# Mutating a minibinder against a DUF3768 protein

The target is a DUF3768 domain-containing protein from Stappiaceae.

Target sequence: MPDDDDYKMTPEALALLIGLKPSRERPRQYIVENVPDEERPEAIAQINDIFRNTLIGGRAFITQGIQALPEEDQAKIVDAVRTFRDFRKGDDPHGERDFGWFMFGTEKIYWKIDYYEDDQMEAGAEDPLVPKTYRVLTIMTGEEY

Starting binder sequence: MDIEKMSKEELEEEVEELLEEAKEIKENTKNEYVKYIVDLIFEGLSLEGLGKESLQYIIRFLRLVIEFNEEIEKQ

The predicted pose of the binder on its target:
């Protein structure tokens, strides 16, 4: 398989972001339809990849533990989360790519994506494939996870 | 141009050019999906403090959005 440097950035992922899906009947056409259950984890993961790399579809928060670090380190940590690629089966058992961690110097940095019905963040969303789903990326230290 | 060889300054300039192109696409389209995609970009895209790899991703993303919008217009 070719190396995917842009990792999961495809026209299909963009279509999923806005609630469209490639037509099974007409190649290169996009329609609204349900994603089959077997395809749901990867569909969710593709949207999560775009969100984590761009912040489109939600927002990011950094915790007090991250904010206590020098601003240069904060920026490097956020950039490392945006470009994160090291998904391991033990950390991503459902293949939705909504969680990860890495070492930054001696600090263990965790990140996760949570889903809400809207930007008020009062109620969790039931279906992360719904286009209006509001995503929240949280970046934190190992002590705060 | 090959974004893998561009300086950070060149990457930043390319991002700004692509954002202007996306804005023009929204202003000239009657397709609601195209408008929606561009609105999502301007509402959500964050550009502060980015390294070269993140800028390269954003350029590939913006180019893909522009190409995707062209395909939607044809439908």
């Amino acid at each position: 398989m070719p190396d995917d440097d842009d990792y999961k950035m495809t026209p299909e992922a963009l279509a999923l972001l806005i609630g469209l899906k490639p037509s099974r009947e007409r190649p290169r056409q996009y329609i609204v339809e349900n994603v089959p259950d077997e395809e749901r984890p990867e569909a969710i993961a593709q949207i999560n990849d775009i969100f984590r790399n761009t912040l489109i579809g939600g927002r990011a928060f950094i915790t007090q533990g991250i904010q206590a670090l020098p601003e240069e380190d904060q920026a490097k940590i956020v950039d490392a989360v945006r470009t994160f690629r090291d998904f391991r089966k033990g950390d991503d058992p459902h293949g939705e790519r909504d969680f990860g961690w890495f070492m930054f110097g001696t600090e263990k940095i965790y990140w996760k994506i949570d889903y809400y019905e809207d930007d008020q963040m009062e109620a969790g969303a039931e279906d992360p494939l719904v286009p209006k789903t509001y995503r929240v990326l949280t970046i934190m230290t190992g002590e705060e996870y | 141009m090959d974004i893998e060889k561009m300086s950070k300054e060149e990457l930043e300039e390319e991002v700004e050019e692509l954002l202007e192109e996306a804005k023009e696409i929204k202003e000239n389209t009657k397709n609601e999906y195209v408008k929606y995609i561009v609105d999502l970009i301007f509402e959500g895209l964050s550009l502060e403090g980015l390294g070269k790899e993140s800028l390269q991703y954003i350029i590939r993303f913006l180019r893909l959005v522009i190409e995707f919008n062209e395909e939607i217009e044809k439908q």

Every structure and every change in binding described here comes from computation, not from experiment.

## 1. What does Y33L+F61W+Q75M do?

Binder Y33 rests on target L20, Q75 grazes target R28, and F61 sits among target M9, L14, I50, T54 and I56. Predicted affinity decreases sharply, so the starting design remains the reference. No reliable binding pose emerges. Tryptophan may be too large for the F61 site, but the other mutations could share the blame.

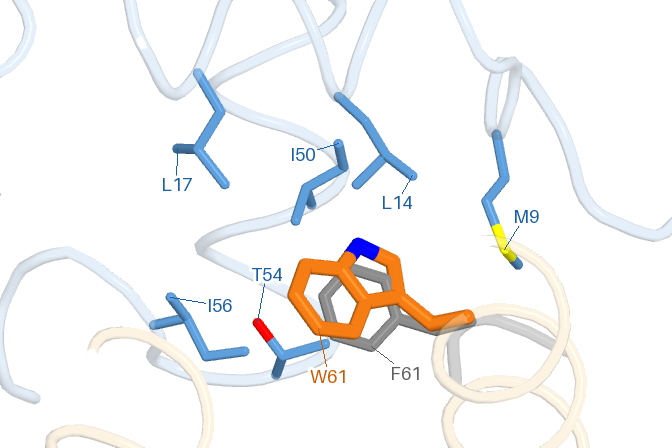
F61W overlaid on the reference pose near target M9, L14, I50 and I56, with the old side chain gray, the new one orange and target residues blue. Dashes in these pictures mark polar contacts in a single prediction; the text follows the consensus of the predictions, so the two can differ.

## 2. How does K30D affect the design?

K30, in a binder loop, has no lasting contact with the target. Reversing its charge is predicted to be tolerated, with no gain, and the reference stays. Aspartate finds no partner either, which probably explains the result despite some shifts in packing elsewhere.

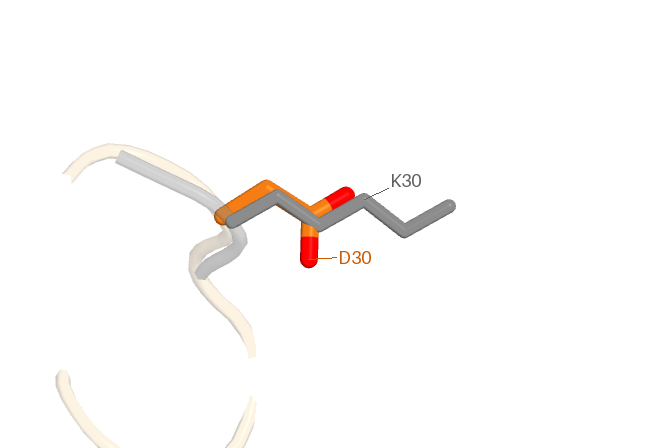
K30D, with no target residue near enough to show.

## 3. Where does L40K+F68Y+Q75E land?

Binder L40 lies against target I18, F68 covers target P11, L14, A15 and I18, and Q75 skims target R28. The candidate comes out behind in the prediction and is dropped.

K40 only brushes target I56, Y68 meets target L14 and L20, and E75 hardly reaches target E25. Binder S46 also loses its backbone hydrogen bond to target T54. Giving up hydrophobic cover on I18 plausibly contributes.

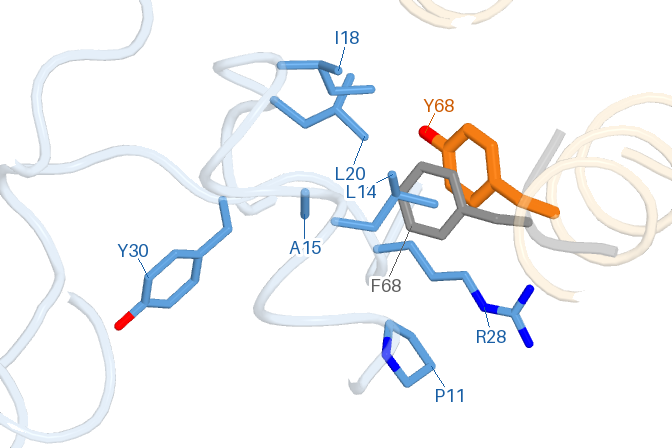
F68Y near target P11, L14, A15, I18 and L20.

## 4. What comes of I41Y+L64F+F68L?

I41, in the binder's second helix, grazes target I56. On the third helix, L64 contacts target M9, T10, P11 and L14, and F68 extends that cover to A15 and I18. The combination is predicted to be severely damaging and is discarded. Without a dependable pose the cause is unclear, though keeping these positions largely hydrophobic is evidently not enough.

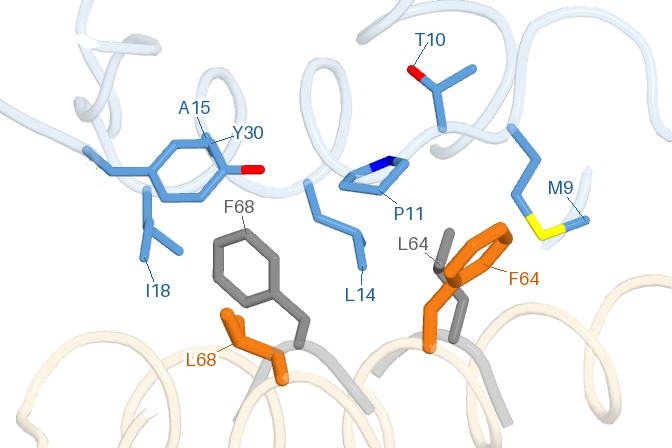
F68L and L64F overlaid on the reference pose near target M9, P11, L14 and I18.

## 5. How does I41Y+E53L+Y57F fare?

Binder I41 lightly contacts target I56, E53 leans on target T83, and Y57 lies across target M9, N53 and T54. This candidate falls far behind the reference in the prediction and cannot be placed with confidence. Both I41Y candidates fare badly, hinting at crowding, but that mutation is never tested alone.

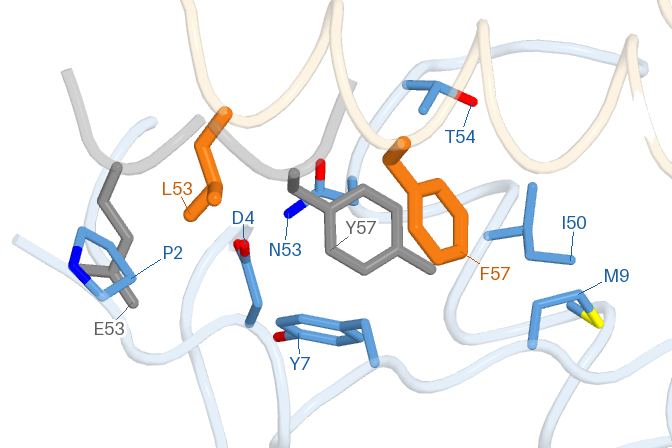
Y57F and E53L near target D4, M9, N53 and T54.

## 6. What happens with L40E+E53K+L64P?

Binder L40 contacts target I18, E53 meets target T83, and L64 covers the patch around target P11. Predicted affinity decreases steeply, and the reference stands. There is no trustworthy pose to inspect. Proline may disrupt the third helix, and glutamate is probably a poor partner for nonpolar I18.

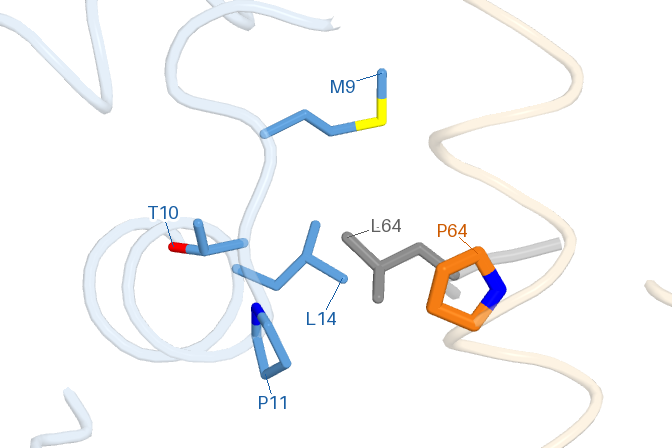
L64P overlaid on the reference pose beside target M9, T10, P11 and L14.

## 7. What is the effect of F61V+L64R+I72K?

On the binder's third helix, F61 and L64 both press against target M9 and L14, while I72 has no stable partner. The set is predicted to be highly damaging and is left behind. No convincing complex forms in the model, perhaps because valine underfills a hydrophobic site while arginine brings charge to its edge.

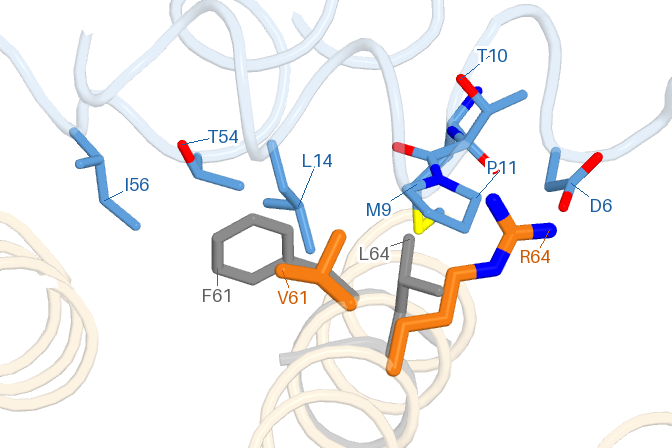
F61V and L64R overlaid on the reference pose near target M9, P11, L14 and I56.

## 8. How does A22L+Y33D+V65T compare?

A22, in the binder's first helix, makes no steady contact, while Y33 rests on target L20 and V65 on target L14. Predicted affinity increases, and this candidate becomes the reference.

D33 retains target L20, reaches P27 and forms a salt bridge with R28. Binder L22 stays unengaged, and T65 only grazes target L14. Elsewhere, binder L40 and I58 pick up target I56 and T54, respectively. The charge pair is an appealing explanation, but no candidate isolates it.

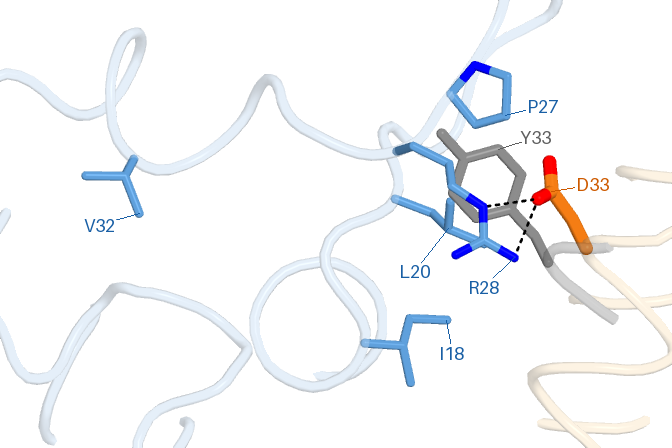
Y33D near target L20, P27 and R28.

## 9. What does E17K change?

E17, on the binder's first helix, has no regular target partner. Predicted affinity is essentially unchanged, so the mutation is not kept. Lysine also stays out of contact, and additions elsewhere, including a salt bridge from binder D33 to target R26, bring no evident benefit.

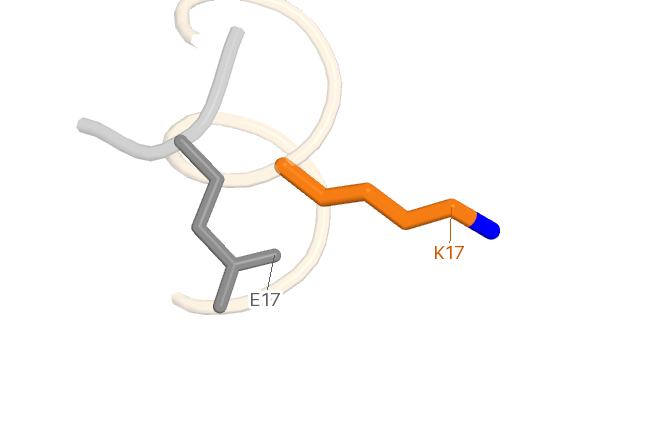
E17K, with no target residue close enough to draw.

## 10. Where does F61L+T65V+F68N leave the design?

Binder F61 occupies the site lined by target M9, L14, I50, T54 and I56. T65 skims target L14, and F68 spans target L14, A15, I18, L20 and P22. The candidate comes out far behind in the prediction and is rejected.

L61 holds only target I50 and T54, V65 has no steady contact, and N68 scarcely reaches target L20. Since V65 merely restores the starting residue, losing the aromatic rings is the likelier cause.

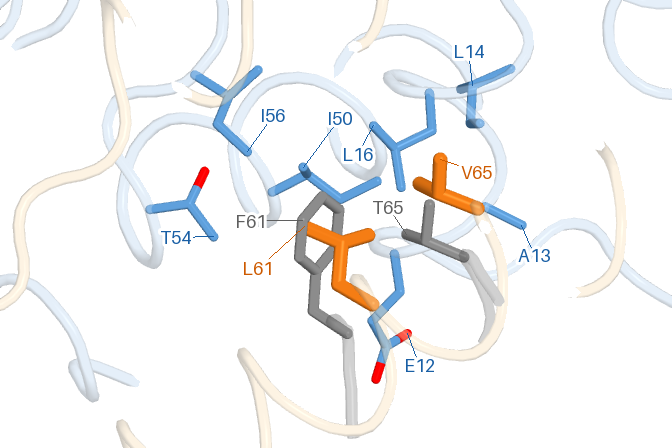
F61L and T65V near target L14, I50, T54 and I56.

## 11. How does S54R play out?

S54, early in the binder's third helix, hydrogen-bonds to target D79. The mutation is predicted to be very damaging and is not adopted. No credible pose results. Arginine could in principle pair with D79, but it probably lacks room and may be repelled by target R82.

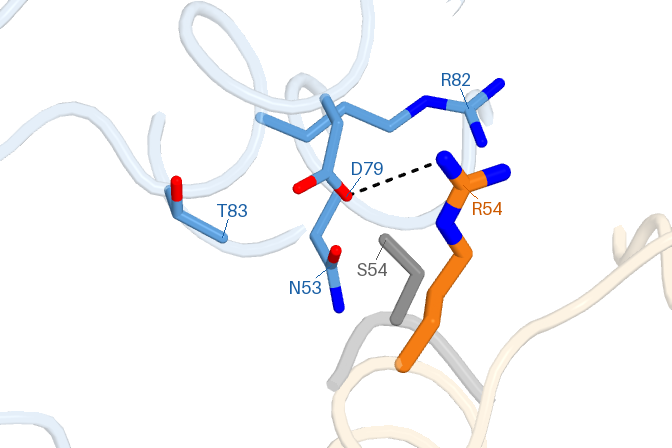
S54R near target N53, D79, R82 and T83.

## 12. What follows from G51R+Y57H+I72M?

Binder G51, in a loop, hydrogen-bonds through its backbone to target D79. Y57 lies on target Y7, M9, N53 and T54, and I72 brushes target L20. Predicted affinity decreases greatly, leaving the reference in place. The pose is too uncertain to read, though the loop may need glycine's flexibility, and histidine may cover less surface than tyrosine.

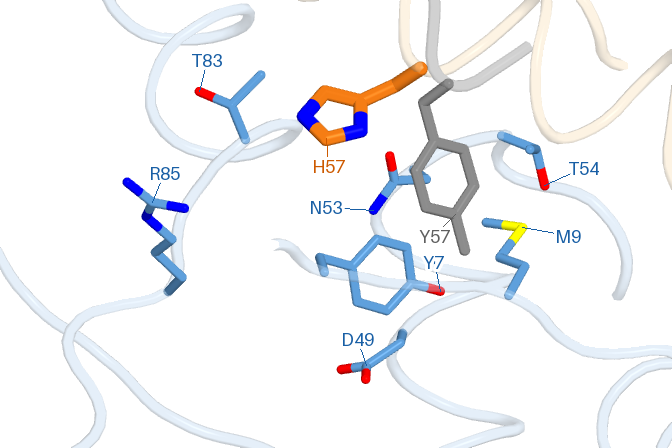
Y57H near target Y7, M9, N53 and T54.

## 13. What does E48W do?

E48, in the same binder loop, makes glancing contact with target R82. The candidate comes out level in the prediction, so glutamate stays. Tryptophan settles against target Q74 and V78, and its backbone hydrogen-bonds to R82. The contacts do not explain why this brings no gain.

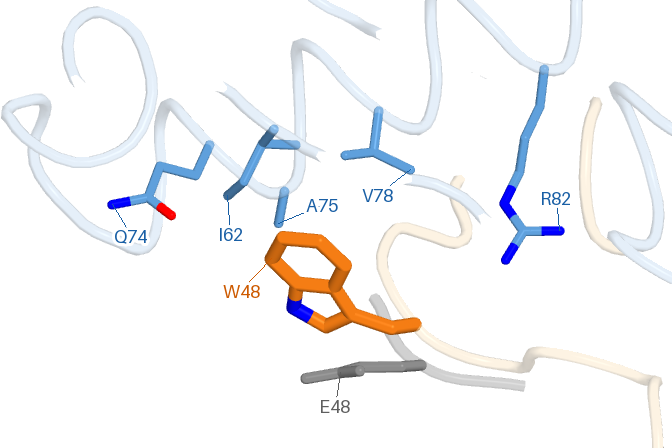
E48W near target Q74, V78 and R82.

## 14. How does L50D fare?

Binder loop residue L50 leans against target R82. Predicted affinity decreases, and the reference is retained. Aspartate forms a salt bridge with R82, but binder S46 loses a hydrogen bond to that arginine. The new pair may not repay that loss, or the cost of placing negative charge near target D79.

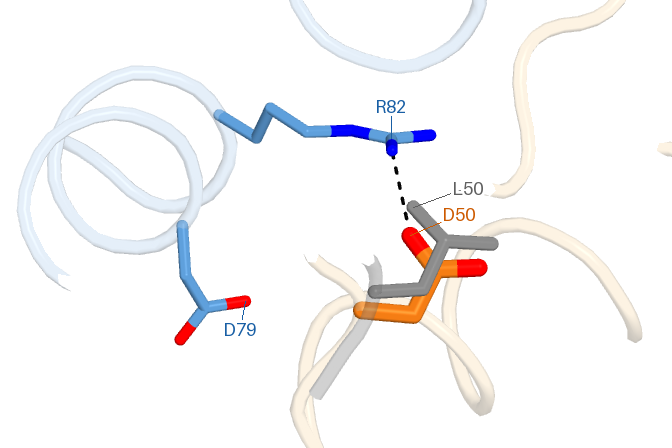
L50D beside target D79 and R82.

## 15. What happens with L50A?

The same binder leucine, resting on target R82, now becomes alanine. This is predicted to be advantageous, and the candidate becomes the reference.

A50 still contacts R82, which binder S54 now meets too. Binder G49 gains a backbone hydrogen bond with target D79, and I41 closes on target I56, though I58 leaves target T54. A small, uncharged side chain may let the loop sit closer.

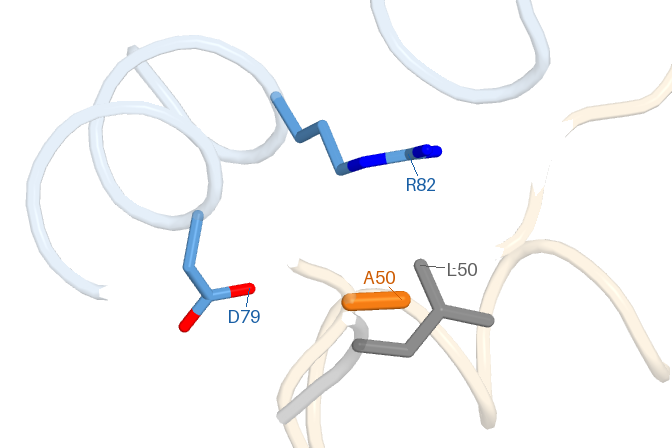
L50A beside target D79 and R82.

## 16. What is the effect of L47F?

L47, also in the binder loop, just reaches target R82. The mutation is predicted to be tolerated but offers no advantage and is not kept. Phenylalanine is equally peripheral. Binder A50 and S54 lose their packing against R82, suggesting those contacts are not decisive.

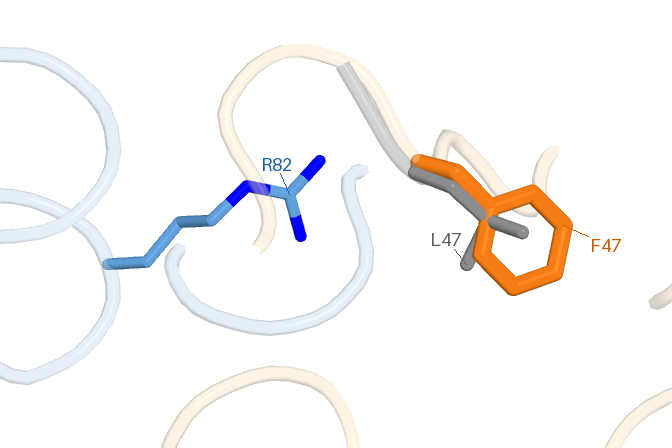
L47F beside target R82.

## 17. How does I37V compare?

I37, on the binder's second helix, sits against target I18 and L20. Predicted affinity holds about steady, and isoleucine stays. The shorter valine only skims both residues, while binder F68 picks up L20, possibly compensating.

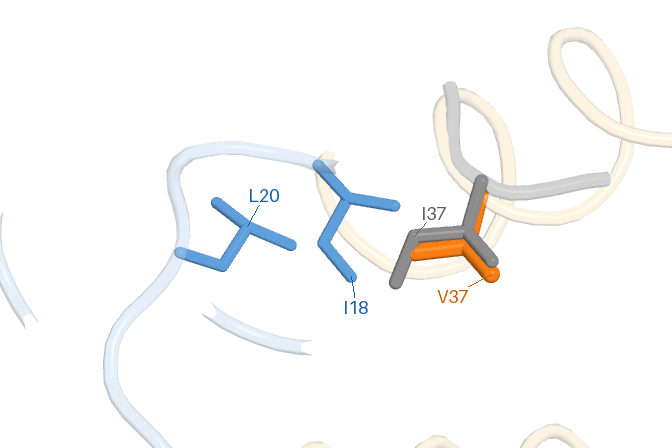
I37V beside target I18 and L20.

## What does this target want from a binder?

The best design carries A22L+Y33D+L50A+V65T and comes out far ahead of the start in the prediction, with a confidently modelled interface.

Final binder sequence: MDIEKMSKEELEEEVEELLEELKEIKENTKNEDVKYIVDLIFEGLSLEGAGKESLQYIIRFLRLTIEFNEEIEKQ

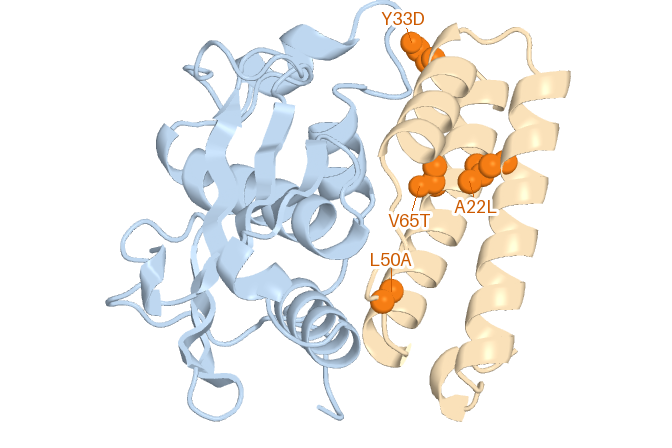
The final complex, with the target pale blue, the binder pale orange and side chains that differ from the start as orange spheres.

The predictions favor a hydrophobic face on the binder's third helix: aromatic Y57, F61 and F68, with leucine at 64, covering target M9, L14, I18, I50 and T54. Aliphatic binder residues at 37, 40, 41 and 45 extend that cover over target I18, L20 and I56.

They also favor a close polar fit. Binder S46, E48, G49 and G51 make backbone hydrogen bonds to target T54, D79 or R82, alongside a small alanine at 50 and serine at 54. At the other end, binder D33 pairs with target R28, though its individual contribution is unresolved.

The predictions argue most clearly against arginine at 54 and aspartate at 50. Replacing the third helix's hydrophobic anchors or putting charge at 40 also looks risky, although that evidence comes only from combined mutations.